The target was the MucB/RseB N-terminal domain-containing protein from the Terrabacteria group.

Target sequence: MVLHKPSCRMRLMRFDEVLRRTDGPAVASEIDALRTPGRYVLEGVHQVSSGEHWQFRLDIDDAAQTWILERSRGPSSSYRDGIMQDEDGKSEGSFERSLAAGDVTKMALPTQLLWWGRASESLSPVLVQHVGTHSILVTFEHREDQAIRTTLVVDDNDGIARRRIGRGEEATIVTAVRSVSPEEVLPPAEFTPLTDWIRPSY

Starting minibinder sequence: SKEEEEIAREQAREVRSFAESAFDYFREIMENGASEKTLEEFRAALRYLIKKIKKLLKAKGVDKAELRRILARLQRDLKEVS

Co-folded model of the target and the binder:
Amino acid sequence: MVLHKPSCRMRLMRFDEVLRRTDGPAVASEIDALRTPGRYVLEGVHQVSSGEHWQFRLDIDDAAQTWILERSRGPSSSYRDGIMQDEDGKSEGSFERSLAAGDVTKMALPTQLLWWGRASESLSPVLVQHVGTHSILVTFEHREDQAIRTTLVVDDNDGIARRRIGRGEEATIVTAVRSVSPEEVLPPAEFTPLTDWIRPSY
Amino acid sequence: SKEEEEIAREQAREVRSFAESAFDYFREIMENGASEKTLEEFRAALRYLIKKIKKLLKAKGVDKAELRRILARLQRDLKEVS
């Protein structure tokens, strides 16, 4: 057995084995361990089940516990100091970032999806596979309807999801991820319309 | 407009996802307890969701029966943790 050192992200994870629901939380923990805390900017496309889609830019800062989500259609939303802000104003009280994160924001926080077999969660991982050179594909199954399957592709370098296929053919594709300094000021997002659906390579 | 309806549908989907997280968190709190700080934060999240759903119930293009079911459950959970 050969161990790789400088950027070694090797974790003990059960690949290519059919998993039980009780294995789910451990897989989530391994995915969490891939993350280096930082500030990240994600860009991508989200498609709803009707086939409608929009582009997004997500600016998420682990130290500040903030995020800002901008979309090509619809209003921006953000979270800072426990407060959600959107087109309707600020929330009246504070709550934790992980509870506030929506499905697109959970691409940067993939273990906050309700898919890991914890407690009452309906989905749990059933298979974890290596794909490509640095991607992990996780397949999930609904505990009451095994025809319901969802998938997540996570980059093993940063623990950030690159592809999510939800129920009803909902999909989120992250096309770019960059680490940025906490001090960087981003201009408002600009979106160039896409002519075709973007497909991740793996 | 058609664009407004599409936006409302996406907002409703996001609110449903948030509410499902809140339902899981409620069960955890009931089973394991929580600090008063955690309870205050949870109450704030429930109030936020309730406000968003009430606004979405006025919109066109959303599944109102589903939103009413979610609203009722959130209101019950809020009462129980208050």

All structures and effects on binding described here came from computational prediction, and none was measured in a laboratory.

## Design 1: E6A+E10G

The E6A+E10G variant's predicted engagement with the target intensified greatly. Both positions lay in the binder's first helix. E6 had formed a salt bridge with target R73 but also pressed against the like-charged target E52; alanine gave up the bridge and kept the packing without the repulsion. E10 had rested on target W54, whereas glycine only grazed target V48 and W54. Binder E14 also lost its salt bridge to target R71, and binder A45 its contact with target L99.

Relief of charge repulsion may have helped, but the contacts, mostly losses, did not explain so large a gain, and neither substitution was tested alone. This design became the template.

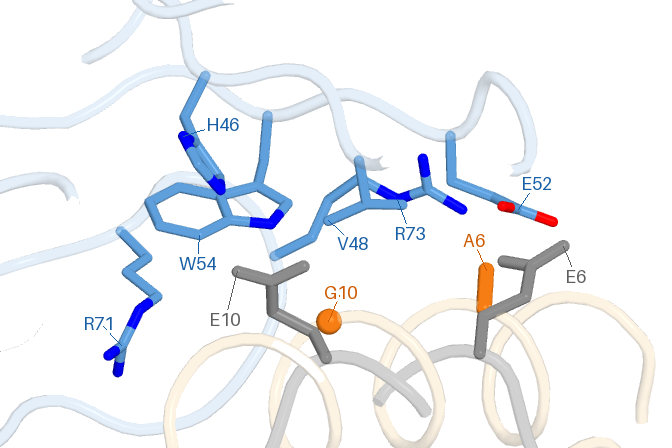
E6A+E10G near target V48, E52, W54 and R73, with old side chains in gray, new ones in orange and target residues in blue. Throughout, dashed lines are the polar contacts of just the one model drawn; only those that persist from model to model count as bonds in the text.

## Design 2: Y25K

The computed effect of Y25K was favorable for binding. The tyrosine, farther along the first helix, had lain against target L99. Lysine formed a salt bridge with E96 in a neighboring target loop, so the gain plausibly came from giving that acidic side chain a partner of opposite charge. Y25K was carried forward in the template.

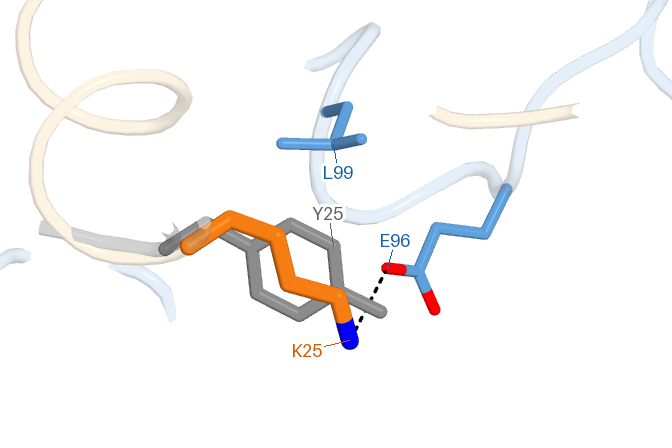
Y25K beside target E96 and L99.

## Design 3: A45I

Introducing A45I brought a steep decline in predicted binding. In the binder's second helix, A45 had sat against target F95. Isoleucine touched both F95 and L99 of the target, but binder Y48 lost its own contact with F95. A larger side chain may have crowded this hydrophobic patch, even though its chemistry looked suitable. The template kept A45.

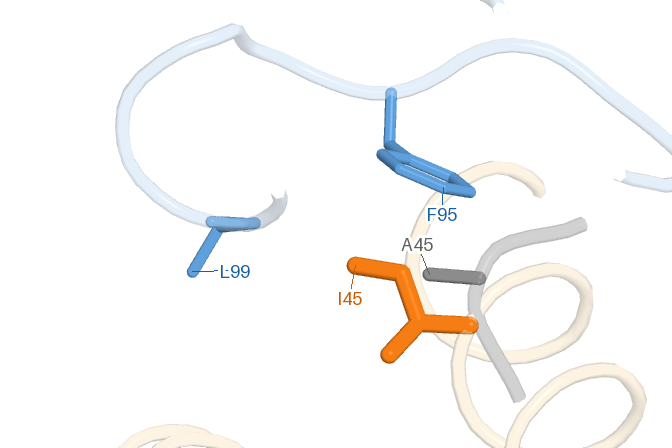
A45I beside target F95 and L99.

## Design 4: E41Q

With E41Q, modelled engagement with the target remained about steady. Glutamine at this second-helix position leaned on target loop residues S94 and F95 just as glutamate had. The two side chains are nearly the same shape, which suggested that the negative charge mattered little here. The substitution was not kept.

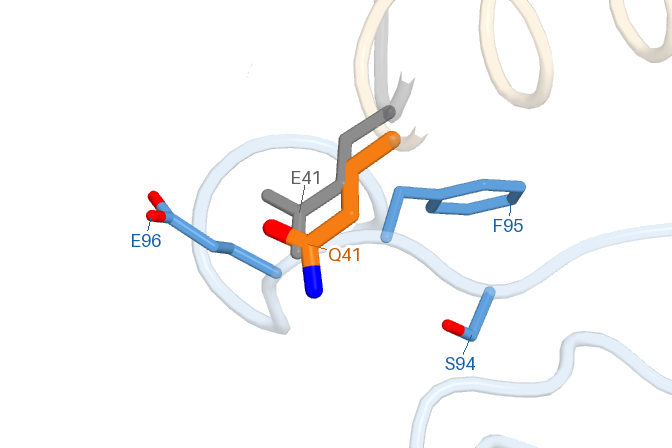
E41Q with target S94, F95 and E96.

## Design 5: A44L+A45N

A44L+A45N was predicted to be unfavorable for binding. In the second helix, leucine at position 44 met only target G93, as alanine had. Asparagine at 45 kept the contact with target F95, reached L99 and hydrogen-bonded to the backbone of S94. Meanwhile, binder E41 came away from target S94 and F95, and binder S17 lost a hydrogen bond to target K106.

Extra bulk at 45 again seemed to unsettle other contacts, although the two substitutions were not separated. The template was unchanged.

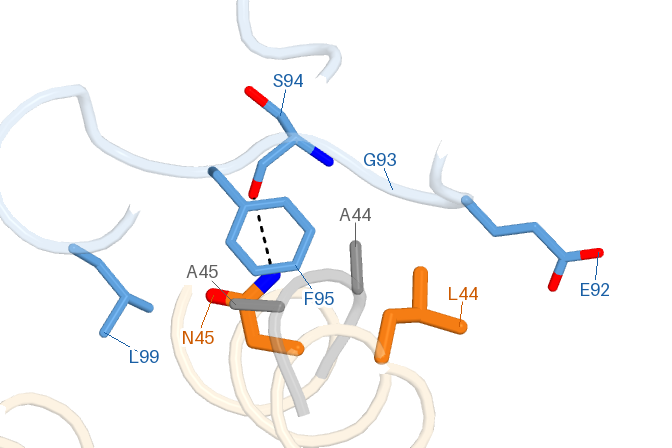
A44L+A45N with target G93, S94, F95 and L99.

## Design 6: F18M

Introducing F18M gave a large improvement in predicted binding. Both phenylalanine and methionine, in the middle of the first helix, packed against target A100. The difference appeared next door, where binder S17 gained packing against target D103 and a hydrogen bond to its backbone. Binder D24 also moved clear of the like-charged target E121, while binder R16 came nearer the like-charged target R167.

The slimmer, more flexible methionine may have let the helix settle more closely than a rigid ring allowed. F18M joined the template.

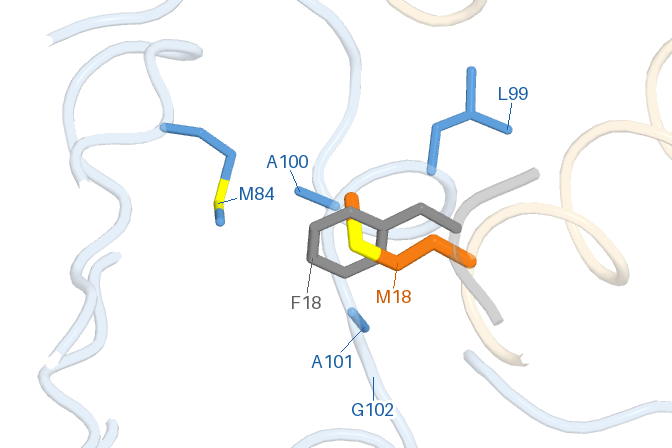
F18M among target M84, L99, A100, A101 and G102.

## Design 7: R16W

The R16W variant's engagement was predicted to stay roughly level. In the first helix, R16 had formed a salt bridge with target E170 while lying against the positively charged target R167. Tryptophan made no lasting contact, and binder S17 lost its packing against target D103. Removing an attraction and a repulsion together may have left little net change. The template retained R16.

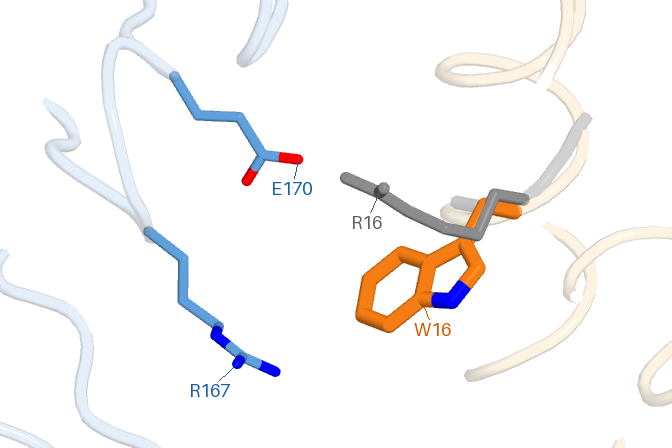
R16W near target R167 and E170.

## Design 8: R27K+A45Y

The modelled effect of R27K+A45Y was strongly unfavorable for binding. Lysine at 27, late in the first helix, still touched target S120 and no longer sat near the like-charged target R143, but it lacked arginine's hydrogen bond to the S120 backbone. At 45, where alanine now contacted both target F95 and L99, tyrosine kept those contacts and added a hydrogen bond to the L99 backbone.

Farther away, binder R13 lost its salt bridge and packing with target E170, and binder E14 left target G102. The large ring may have shifted the binder, but this design alone could not apportion the loss. Neither substitution was kept.

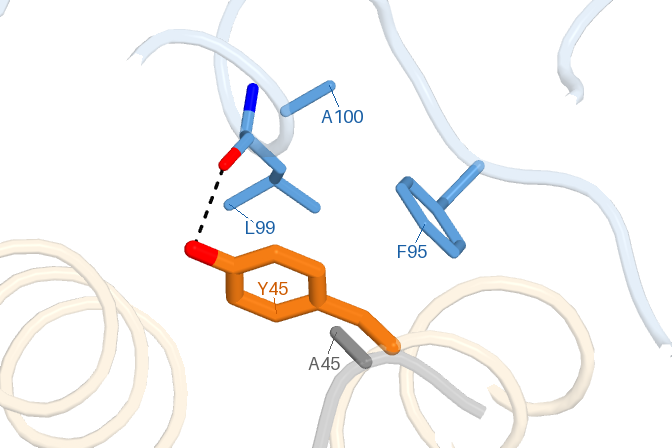
The A45Y substitution of this pair, with target F95, L99 and A100.

## Design 9: A44W

Introducing A44W produced essentially no shift in expected binding. Tryptophan kept alanine's contact with target G93 and extended to E92 in the same loop. Position 44 apparently had room for a large side chain, but covering more of this loop brought no evident benefit. A44 stayed in the template.

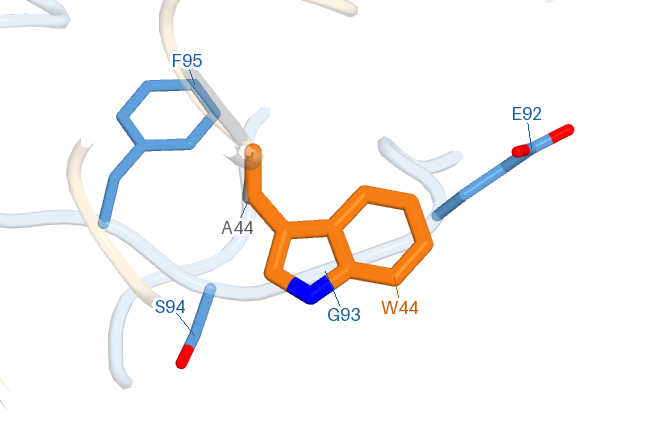
A44W along target E92, G93, S94 and F95.

## Design 10: A45Y

With A45Y alone, predicted engagement with the target faded. Tyrosine again retained the packing on target F95 and L99 and hydrogen-bonded to the L99 backbone. Binder R13 lost its packing against target E170, binder E14 left target G102, and binder E41 drew near the like-charged target E96. The new hydrogen bond seemed not to repay these disturbances.

The decline was milder than with R27K+A45Y, suggesting that R27K had carried a cost of its own, at least alongside the tyrosine. The template was left as it was.

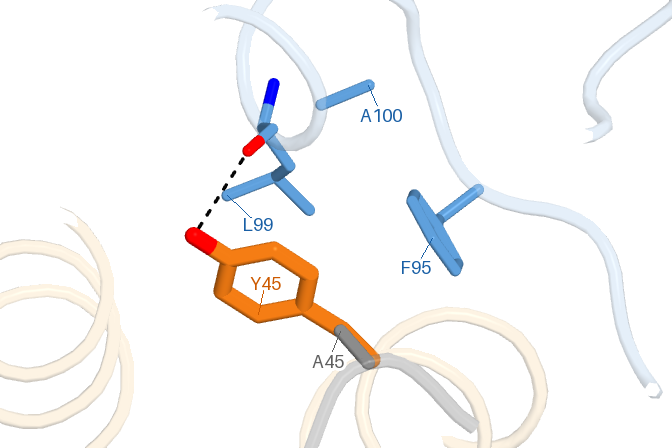
A45Y with target F95, L99 and A100.

## Design 11: R13G+S17Q

R13G+S17Q was computed to be unfavorable for binding. In the first helix, R13 had stretched across target strand residues H46, V48 and E170 and formed salt bridges with D103 and E170; glycine kept none of this. Binder S17 had fitted against target G102 and D103, hydrogen-bonding to D103 and K106. Glutamine preserved only the packing on D103 and the bond to its backbone.

Either the missing arginine or the poorer fit of a longer polar side chain could have accounted for the decline. Both original residues were retained.

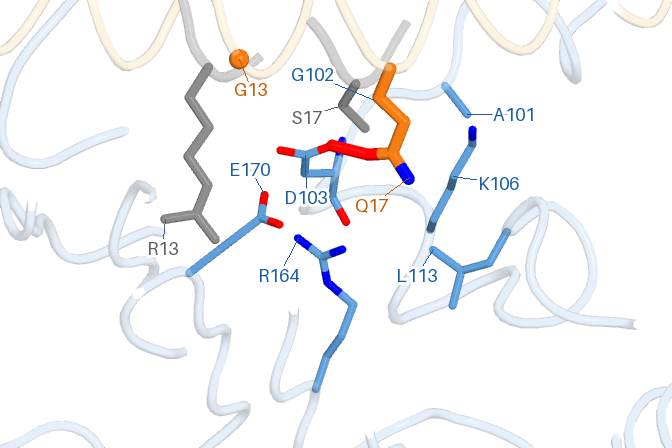
R13G+S17Q with target G102, D103, K106 and E170.

## Design 12: A22W

Introducing A22W led to a sharp decline in modelled binding. This first-helix alanine had only brushed target L99, whereas tryptophan packed against it and hydrogen-bonded to its backbone. However, binder R13 and E14 lost their packing against target E170 and G102, respectively, and binder R16 lost its salt bridge to E170.

The resemblance to A45Y suggested that bulk near target L99 levered the first helix away from its other partners. The substitution was dropped.

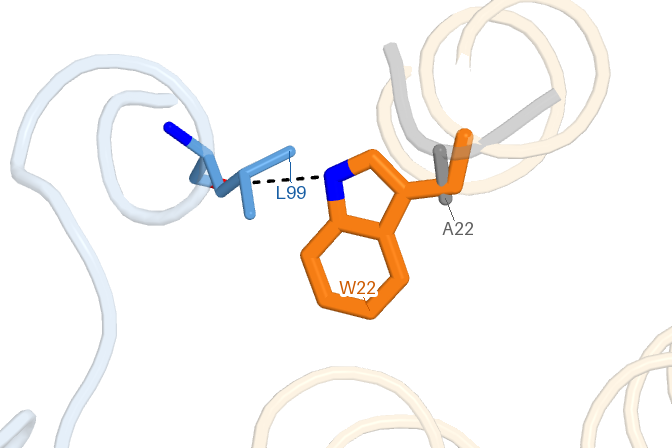
A22W beside target L99.

## Design 13: E14T

The E14T variant's computed engagement held about steady. In the first helix, E14 had touched target G102 and hydrogen-bonded to the backbone of D103, at the price of placing two acidic groups close together. Threonine removed that repulsion and hydrogen-bonded to target R71 and D103. Binder S17 and D24, however, lost hydrogen bonds to target D103 and the S122 backbone, respectively, so gains and losses may have canceled. The template kept E14.

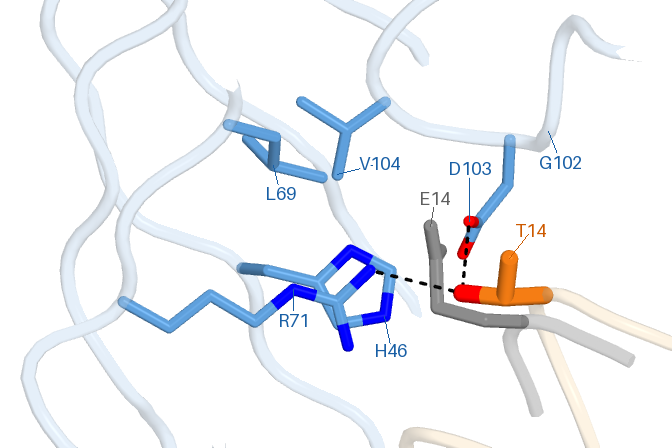
E14T among target H46, L69, R71, G102, D103 and V104.

## Design 14: E41K+A45I

The predicted effect of E41K+A45I was unfavorable for binding. Lysine at 41 stayed on target S94 but lost F95, while isoleucine at 45 touched the same target residues as alanine, F95 and L99. Binder R16 lost its salt bridge with target E170, and binder S17 its packing against target D103.

Given its earlier result, A45I was the likelier cause, although the template had since changed and E41K was never tested alone. Neither was adopted.

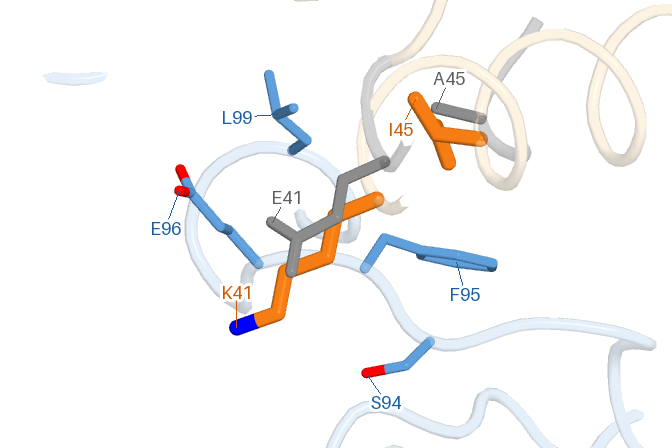
E41K+A45I with target S94, F95, E96 and L99.

## Design 15: A45F

Introducing A45F caused a decline in predicted binding. Phenylalanine found no partners beyond target F95 and L99, which alanine already reached. Binder E14 came off target G102, and binder R16 lost its salt bridge to target E170. Aliphatic, polar and aromatic replacements at 45 had now all appeared in poorer designs, pointing to size as the probable common problem. A45 remained in the template.

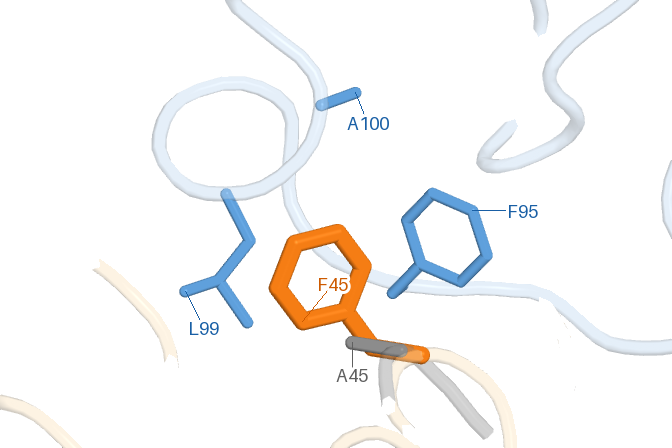
A45F with target F95, L99 and A100.

## Design 16: K60S

The K60S variant's engagement with the target was expected to remain much the same. Position 60 lay in a binder loop, and neither lysine nor serine made a persistent contact with the target, which probably explained the indifference. The substitution was not carried forward.

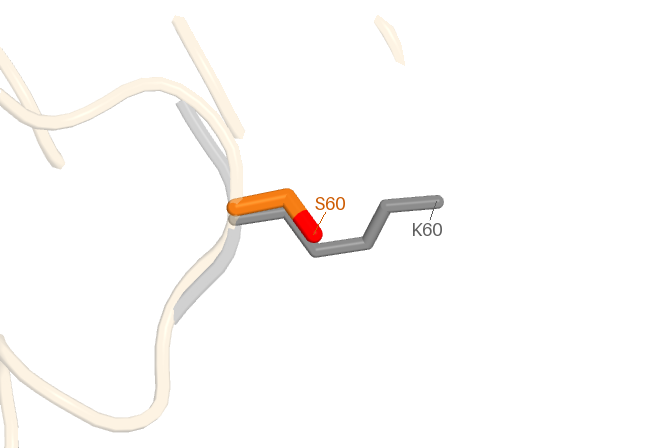
K60S, with no target residue near enough to be drawn.

## The best design and what the predictions favored

The best design was design 6, carrying E6A+E10G+F18M+Y25K, and its predicted binding ranked far above that of the starting sequence. Its interface was modelled with confidence.

Final sequence: SKEEEAIARGQAREVRSMAESAFDKFREIMENGASEKTLEEFRAALRYLIKKIKKLLKAKGVDKAELRRILARLQRDLKEVS

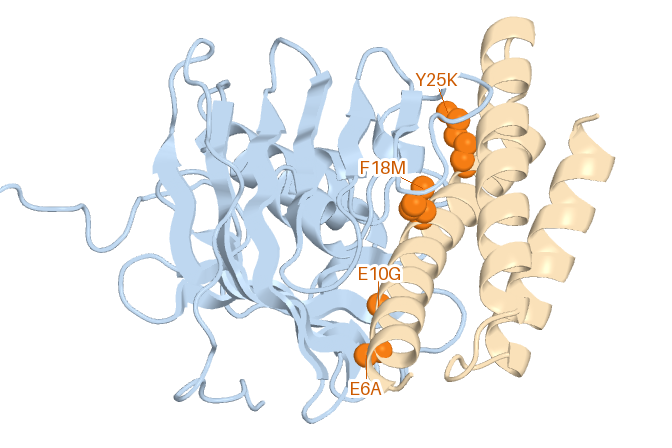
The whole final complex, with the target in pale blue, the binder in pale orange and the side chains changed by E6A+E10G+F18M+Y25K as orange spheres.

The predictions favored a first helix that met the target's acidic residues with positive side chains: R9 at target E52, R13 at target D103 and E170, and K25 at target E96. Small polar S17 and S21 supplied hydrogen bonds around target D103 and K106, while D24 and R27 held the target loop around S120 to S122. Flexible methionine was preferred to phenylalanine at 18, and small uncharged residues at 6 and 10 were preferred, as a pair, to glutamates.

On the second helix, the favored arrangement placed alanine at 45 against target F95 and L99. Binder Y48 lay on target M84, S91 and F95, and binder K52 and K55 faced the acidic target loop from D86 to D88, although these positions, like 9 and 21, were never varied. Binder positions 14, 16, 41, 44 and 60 tolerated the single substitutions tried without benefiting from them.

Above all, the predictions argued against larger side chains at binder positions 22 and 45, where any added contact near target L99 came with losses elsewhere. They also disfavored replacing R13 and S17 together and, less directly, exchanging R27 for lysine.